# Mutating a nanobody against acylphosphatase

The target is acylphosphatase: MVAYRVFLSGIVQGVGFRAYTKTLAESYGLDGWVRNMPDGRVEVFVQGDKDTVWDFFKKLSEGPPLSKVELMEIRKEVIRDEERGFSVRY

The starting nanobody, numbered sequentially like the target: QVQLQESGGGLVQAGGSLRLSCAASGTTSGIEFMGWYRQAPGKERELVAGIFSDGTLIYADSVKSRFTISRDNAKNTVYLQMNSLKPEDTAVYYCAAIRRRYERKDYWGQGTQVTVSS

This is the structural model for those sequences.
């Protein structure tokens, strides 16, 4: 079990990125959340199996149509037992 | 099989710079990720920086402003330019390549020591 905070830069807001991320995380059975940041980035918290989270990062880098992920910045986090399911936050 | 050869480590004073290189050879088609991890004594190995096959860059946020990852596709080589080095950057740095689609096996270099003195 690992947990990460992820910051995504590029063409990532206004392109359905949060919905894409939620659907992707749910398909992998990962817990966490996604939100738009005021500075134009997308922020993700994700936790789950180490290998599954890595596959999630690869798919996240691809993004939905019309998006362009240029940079991902990651921060290792402590597992949050209270975080269950995957949600969009505002 | 993939073989990874690291170079560029060493001893440097705080504030200094080093450039690491990692050349991949062997069966390099299908590599999905190349990058650098580091391990300090008593700590887990952690991702530092890398490049996905589609060109997306990934960094640990603690090094993003100081380190730059780059790739020479013709040479199957990734470089890590490390600037403004701090004593907490002291670790063994490992190159990694991932070909999960073909072998589900991570490939690792032998590691190169980076030591930053205050």
């Amino acid at each position: 079990m690992v947990a990460y905070r992820v910051f995504l830069s590029g063409i990532v807001q206004g392109v359905g990125f949060r919905a894409y991320t939620k659907t992707l995380a749910e398909s992998y059975g990962l817990d966490g959340w996604v939100r738009n940041m005021p500075d134009g980035r997308v922020e993700v918290f994700v936790q789950g199996d180490k290998d599954t989270v890595w596959d999630f990062f690869k798919k996240l880098s691809e993004g939905p149509p019309l998006s362009k992920v240029e940079l991902m910045e990651i921060r290792k986090e402590v597992i949050r037992d209270e975080e269950r399911g995957f949600s969009v936050r505002y | 099989q993939v073989q990874l050869q690291e170079s560029g480590g060493g001893l440097v004073q705080a504030g200094g710079s080093l450039r690491l290189s990692c050349a991949a050879s062997g069966t390099t088609s299908g590599i999905e990720f190349m990058g650098w991890y580091r391990q300090a004594p008593g700590k887990e190995r952690e991702l530092v920086a890398g490049i996905f096959s589609d060109g997306t860059l990934i960094y640990a946020d603690s090094v993003k402003s100081r380190f730059t990852i780059s790739r020479d596709n013709a040479k199957n080589t990734v470089y890590l330019q490390m600037n403004s080095l701090k004593p907490e950057d002291t670790a063994v740095y490992y190159c990694a390549a991932i070909r999960r689609r073909y072998e589900r096996k991570d490939y690792w270099g032998q590691g190169t020591q980076v030591t930053v003195s205050s």

All structures and binding effects described here are computed predictions, and none has been measured.

## T56A

The first step shortens T56 in the binder's CDR2 to alanine. The threonine packs against the target's S61, V69 and M72 and donates a hydrogen bond to the V69 backbone.

The mutant is expected to be a stronger binder and becomes the template, the design on which further mutations are made. A56 retains only the contact with V69. Perhaps burying threonine's hydroxyl in this partly nonpolar site costs more than its hydrogen bond repays.

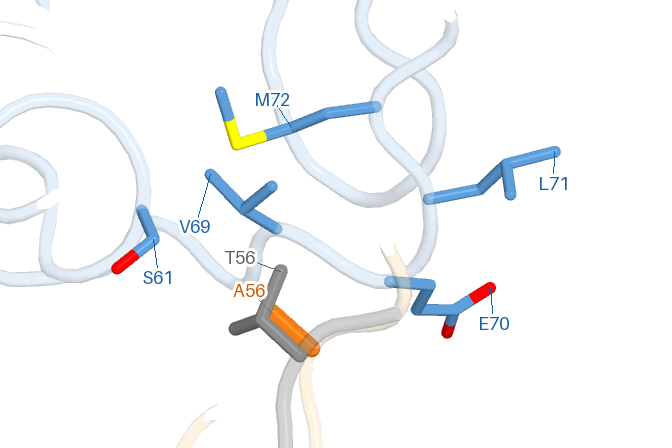
T56A near target S61, V69 and M72, with the old side chain gray, the new one orange and target residues blue. Each close-up shows one of several predicted models, with close polar atoms joined by dashes; a bond that most other predictions lack is treated as absent in the text.

## L57F

The neighboring CDR2 residue, L57, becomes phenylalanine. Its backbone is hydrogen-bonded to that of the target's E70 and M72.

The variant ranks about level with the template, which is retained. F57 makes the same bonds, as befits a position that pairs with a target strand through its main chain. Elsewhere, binder D54 packs against target S61, and binder R101 approaches the like-charged target K59.

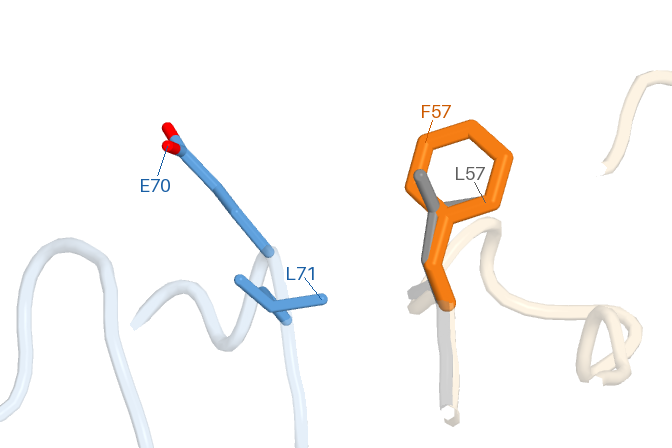
L57F beside target E70 and L71.

## F33Y and I58V

This step adds a hydroxyl to CDR1 residue F33, which rests on the target's W54, and trims CDR2 residue I58, which lies against target M72 and I74.

By the model, the pair makes the nanobody far less likely to bind, and both mutations are dropped. No reliable binding geometry emerges. Either added polarity or reduced packing could disturb these hydrophobic contacts, but the effects cannot be separated.

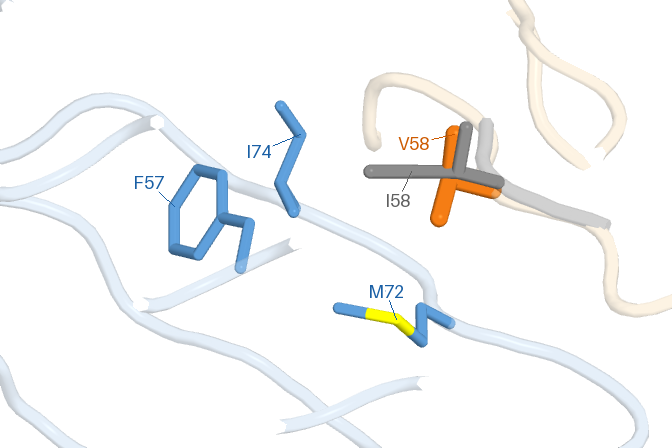
I58V overlaid on the template's pose, with target F57, M72 and I74.

## G30Y

Tyrosine replaces G30, a CDR1 residue with no persistent contact with the target.

This design ranks higher and takes over as the template. Y30 makes no lasting contact either, although binder R104 now packs against target W54. The benefit is probably indirect: replacing a flexible glycine may restrict the loop and help position nearby side chains.

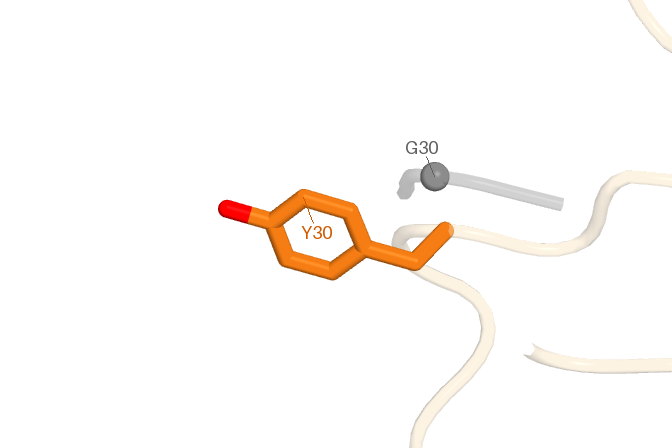
G30Y, with no target residue near enough to be drawn.

## F33V

Binder F33, whose ring lies against the target's W54, is reduced to valine.

The result is expected to be a weaker binder, so F33 stays. Valine has no stable contact with the target, and binder F52, I98 and R104 also lose touch with W54, while binder I58 gains it. The phenyl ring appears to organize a whole cluster around the tryptophan.

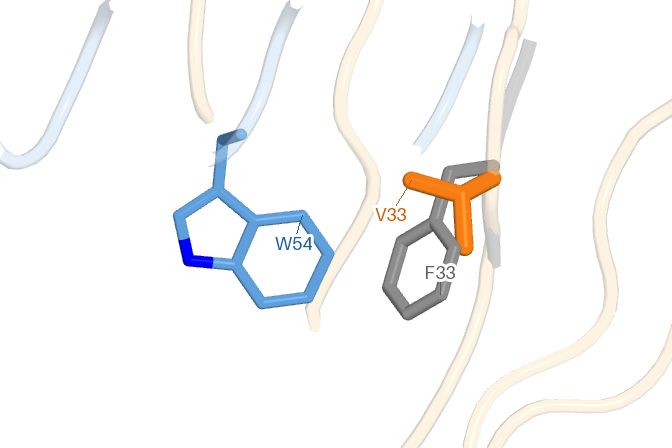
F33V next to target W54.

## A56N and I58L

Two CDR2 residues change together. A56, which touches target V69, becomes asparagine, and I58, which covers target M72 and I74, becomes leucine.

The double mutant ranks far lower and is set aside. The model cannot place it on the target with confidence. Asparagine returns a polar group to position 56, and leucine moves the branch point of a closely packed side chain; either could be responsible.

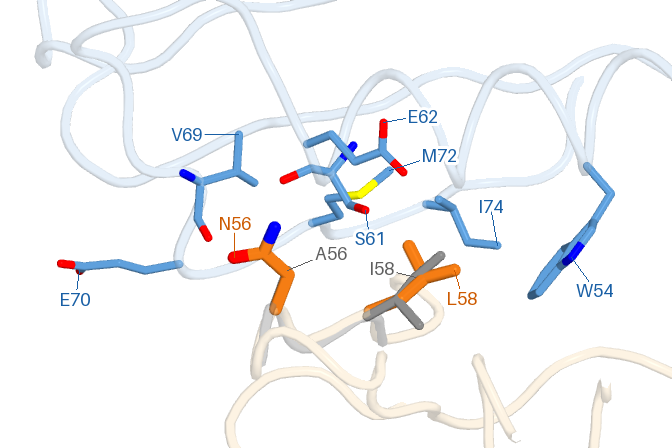
A56N and I58L overlaid on the template's pose, with target residues including S61, V69, M72 and I74.

## D54F and I58V

Phenylalanine replaces CDR2 residue D54, which packs against and hydrogen-bonds to target S61. In the same step, binder I58, the partner of target M72 and I74, becomes valine.

A much weaker binder is expected, and the template is unchanged. The nanobody shifts, with F54 lying against the target's F57, K58 and S61, and V58 reaching only I74. Binder E32 and F52 lose target K58, and binder L47 loses target I74, while F52 and A56 find new partners. The new packing seems to come at the expense of the original fit, though neither mutation is isolated.

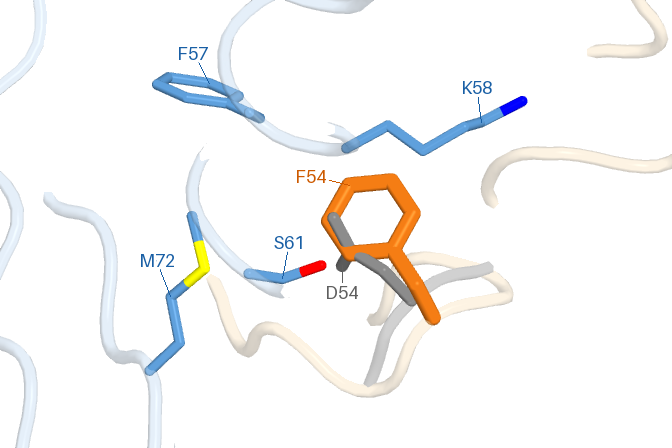
D54F with target F57, K58, S61 and M72, the template overlaid on the variant's pose.

## F52Y

CDR2 residue F52 lies against W54, F57, K58 and S61 of a target helix. Here it gains a hydroxyl, becoming tyrosine.

The model finds this variant far less likely to bind, and it is not kept. With no dependable pose, the reason can only be inferred: the site may offer neither room nor a hydrogen-bond partner for an oxygen at the ring's tip.

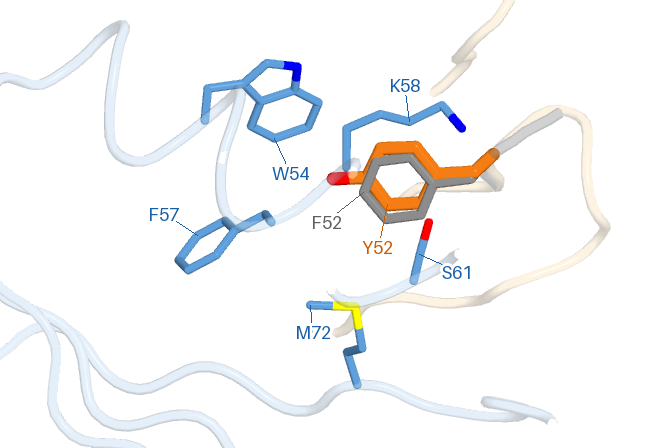
F52Y overlaid on the template's pose, with target W54, F57, K58, S61 and M72.

## R104E

This mutation reverses the charge of CDR3 residue R104, which forms a salt bridge with target D51 and packs against target W54.

The design ranks far below the template and is discarded. E104 holds no steady contact. Both interactions are gone, and the carboxylate is probably repelled by the target's acidic D51 and D55.

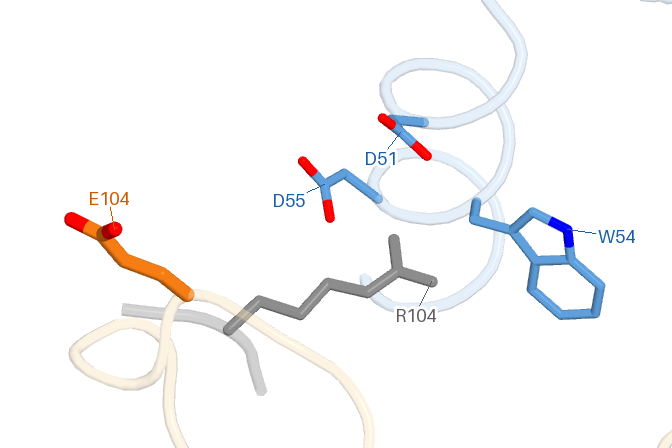
R104E near target D51, W54 and D55.

## F52W

Tryptophan is substituted for binder F52, the ring that contacts the target's W54, F57, K58 and S61.

This is expected to be a far weaker binder, and phenylalanine is retained. W52 touches the same residues, but binder D54 loses its hydrogen bond to target S61. The contacts explain little of so large a drop; the bulkier indole may strain a snug site.

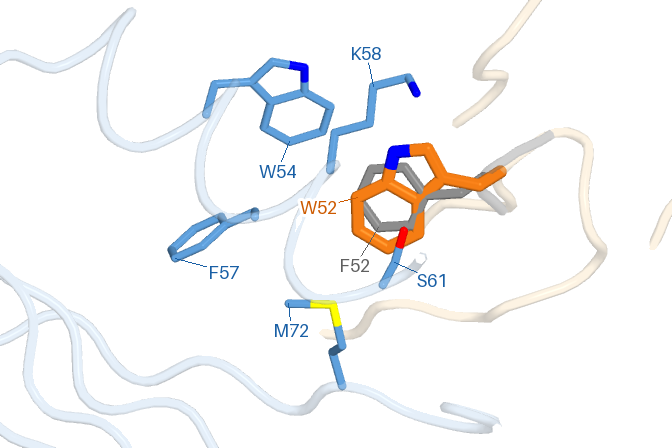
F52W among target W54, F57, K58, S61 and M72.

## D54Y and L57M

Binder D54, hydrogen-bonded to and packed against target S61, becomes tyrosine. Binder L57, whose backbone pairs with target E70 and M72, becomes methionine.

By the model, binding is about as likely as before, and the template stands. Y54 exchanges S61 for packing against target E62, M57 preserves the backbone bonds, and binder K64 gains a salt bridge to target E73. Position 54 can evidently hold a ring in this combination, which casts some suspicion on I58V in the earlier pairing with D54F.

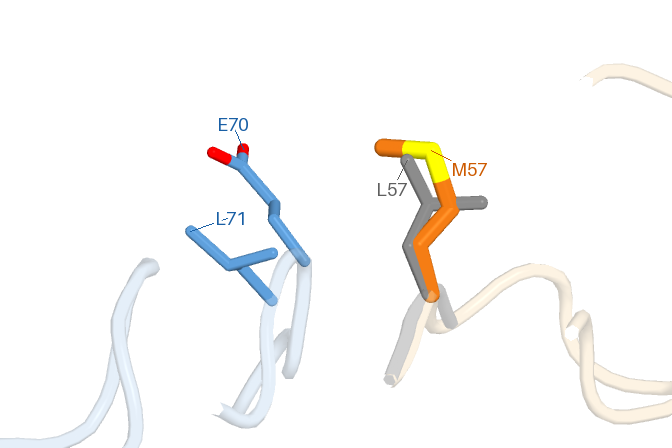
L57M beside target E70 and L71.

## D54N and E103Y

This step removes two negative charges from the binder. D54, the partner of target S61, becomes asparagine, and E103, a CDR3 residue without a regular target contact, becomes tyrosine.

The variant is more likely to bind, by the model, and both mutations enter the template. N54 hydrogen-bonds to the backbone of S61, while Y103 stays out of steady contact. Losing charge may ease the approach to acidic target residues such as E62 and D55, but neither mutation can be credited alone.

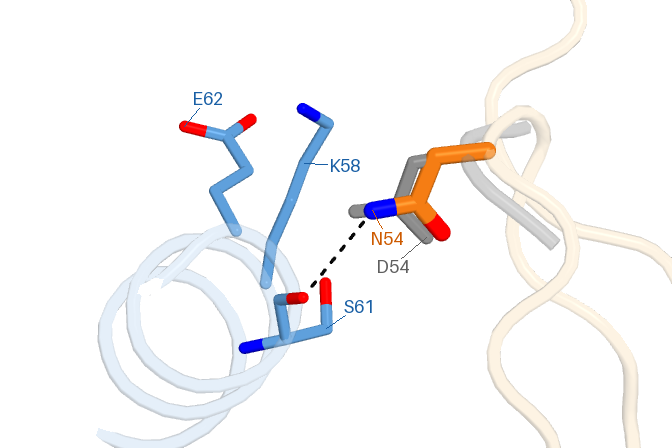
D54N near target K58, S61 and E62.

## Y59L

Leucine replaces CDR2 residue Y59, which packs against target L71 and makes backbone hydrogen bonds with target M72 and I74.

The ranking is essentially unchanged, and Y59 remains. L59 gives up the packing but keeps the backbone bonds, suggesting that these matter more than the ring. Like charges also draw together: binder D61 with target E73, and binder K64 with target R41.

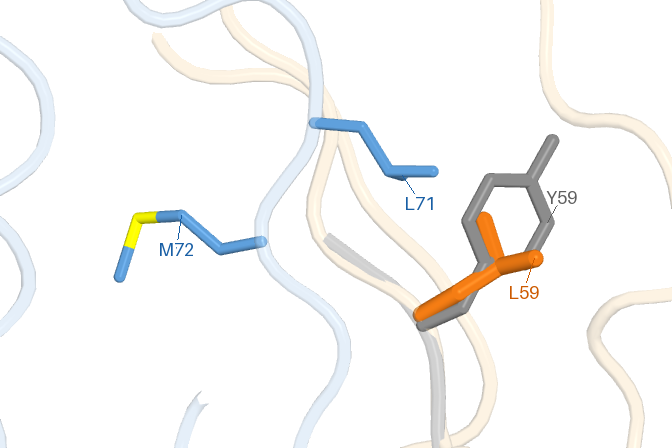
Y59L beside target L71 and M72.

## R104H

Binder R104, which bridges to target D51 and leans on target W54, is changed to histidine.

The mutant ranks lower and is not carried forward. H104 maintains neither contact. Shorter and mostly neutral, histidine probably lacks the reach and charge this site favors, though it avoids glutamate's repulsion, consistent with its smaller penalty.

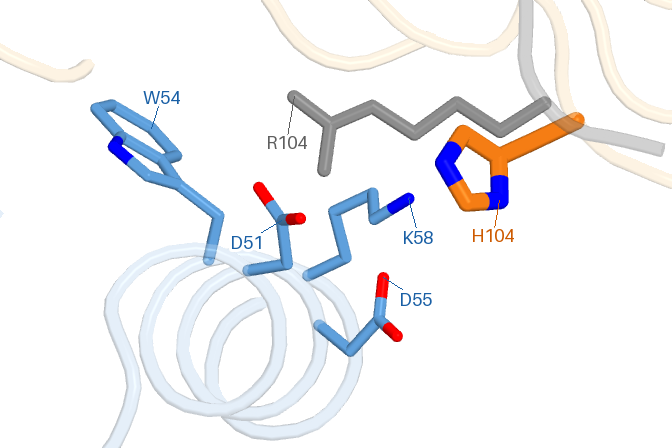
R104H near target D51, W54, D55 and K58.

## N54Q and A56W

Both mutations enlarge CDR2 side chains. N54, bonded to the backbone of target S61, becomes glutamine, and A56, which only grazes target S61, V69 and E70, becomes tryptophan.

The combination is far less likely to bind, by the model, and is dropped. No convincing complex is predicted. An indole at position 56 could crowd the adjacent strand pairing, although a contribution from glutamine cannot be excluded.

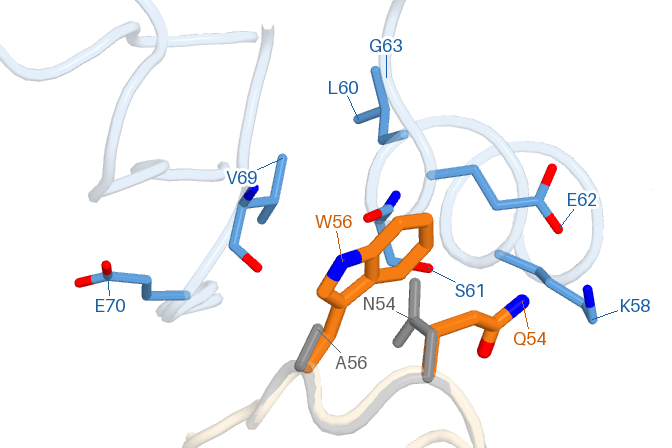
N54Q and A56W overlaid on the template's pose, with target residues including S61, E62, V69 and E70.

## N54I

Isoleucine replaces binder N54, whose amide hydrogen-bonds to the backbone of target S61.

The variant is expected to be an equally strong binder, more or less, and the template keeps asparagine. I54 packs against target S61 and E62, and binder A56 settles against S61. Packing can apparently substitute for the hydrogen bond here.

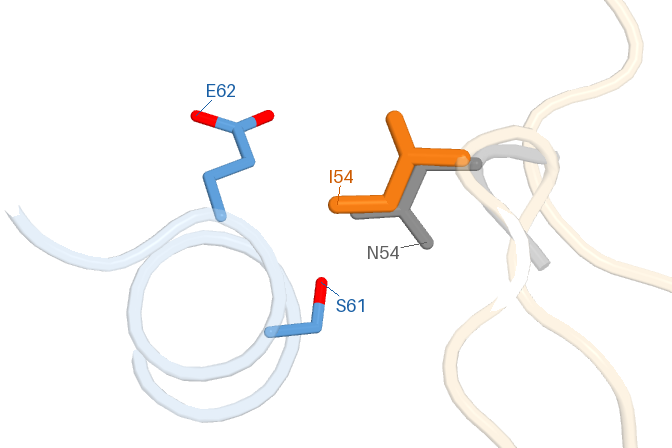
N54I beside target S61 and E62.

## A56V

Binder A56, in slight contact with target S61, V69 and E70, grows to valine.

This design ranks roughly alongside the template and does not replace it. V56 packs against target S61, V69 and M72, as threonine did, and binder N54 gains a hydrogen bond to S61. Since valine resembles threonine in shape, the result points to the hydroxyl as the original liability, although the template has changed in between.

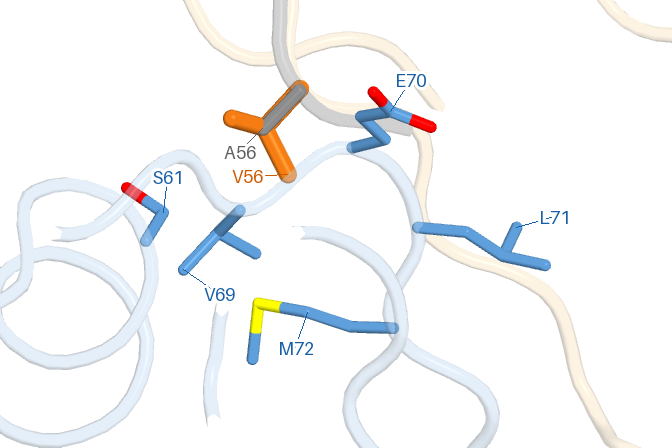
A56V near target S61, V69 and M72.

## F52I

Binder F52, packed against the target's W54, F57, K58 and S61, becomes isoleucine.

The mutant is expected to be a weaker binder and is not adopted. I52 reaches only K58, and new hydrogen bonds from binder E32 to target W54 and from binder N54 to target S61 do not compensate. Hydrophobicity alone seems insufficient without the phenyl ring's shape.

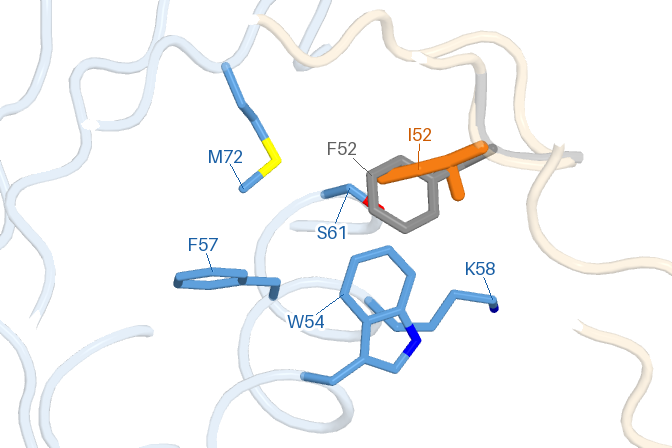
F52I among target W54, F57, K58, S61 and M72.

## The resulting design

The best design carries G30Y, D54N, T56A and E103Y. It ranks far higher than the starting nanobody, and its interface is predicted with confidence.

Its sequence is: QVQLQESGGGLVQAGGSLRLSCAASGTTSYIEFMGWYRQAPGKERELVAGIFSNGALIYADSVKSRFTISRDNAKNTVYLQMNSLKPEDTAVYYCAAIRRRYYRKDYWGQGTQVTVSS

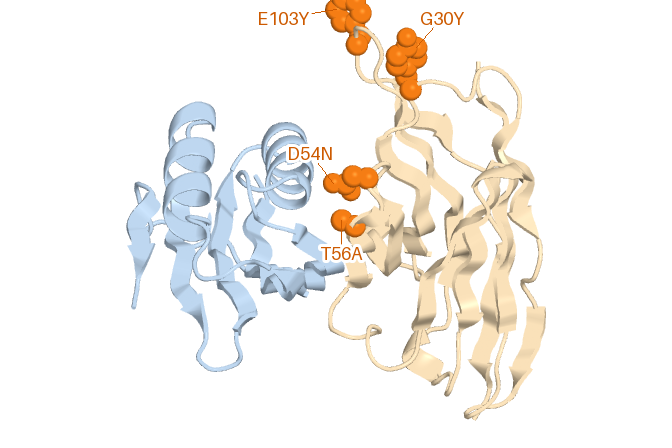
The final complex, with the target pale blue, the binder pale orange and the side chains that differ from the start as orange spheres.

## What the target asks of a binder

On the target's helix, the predictions favor phenylalanines at binder positions 33 and 52, clustered with I98 around target W54. Position 52 is especially selective, disfavoring larger, more polar and aliphatic replacements. Binder arginines 100 and 104 meet target D55 and D51, and the predictions favor keeping a long, positive side chain at 104 and especially avoiding an acid there.

Along the target's strand, binder residues 57, 59 and 61 supply backbone hydrogen bonds, and the side chains at 57 and 59 have some latitude. Isoleucine is the safest choice at binder position 58, against target M72 and I74: every variant altering it ranks far lower, although each carries a second mutation. Binder E44 and D61 add untested salt bridges to target K76 and R75.

Between helix and strand, the model favors a small nonpolar residue at binder position 56, with polar or bulky ones suspect, and accepts asparagine or isoleucine at 54. Away from direct contact, it favors tyrosine over glycine at binder position 30, while tyrosine at 103 is supported only together with D54N.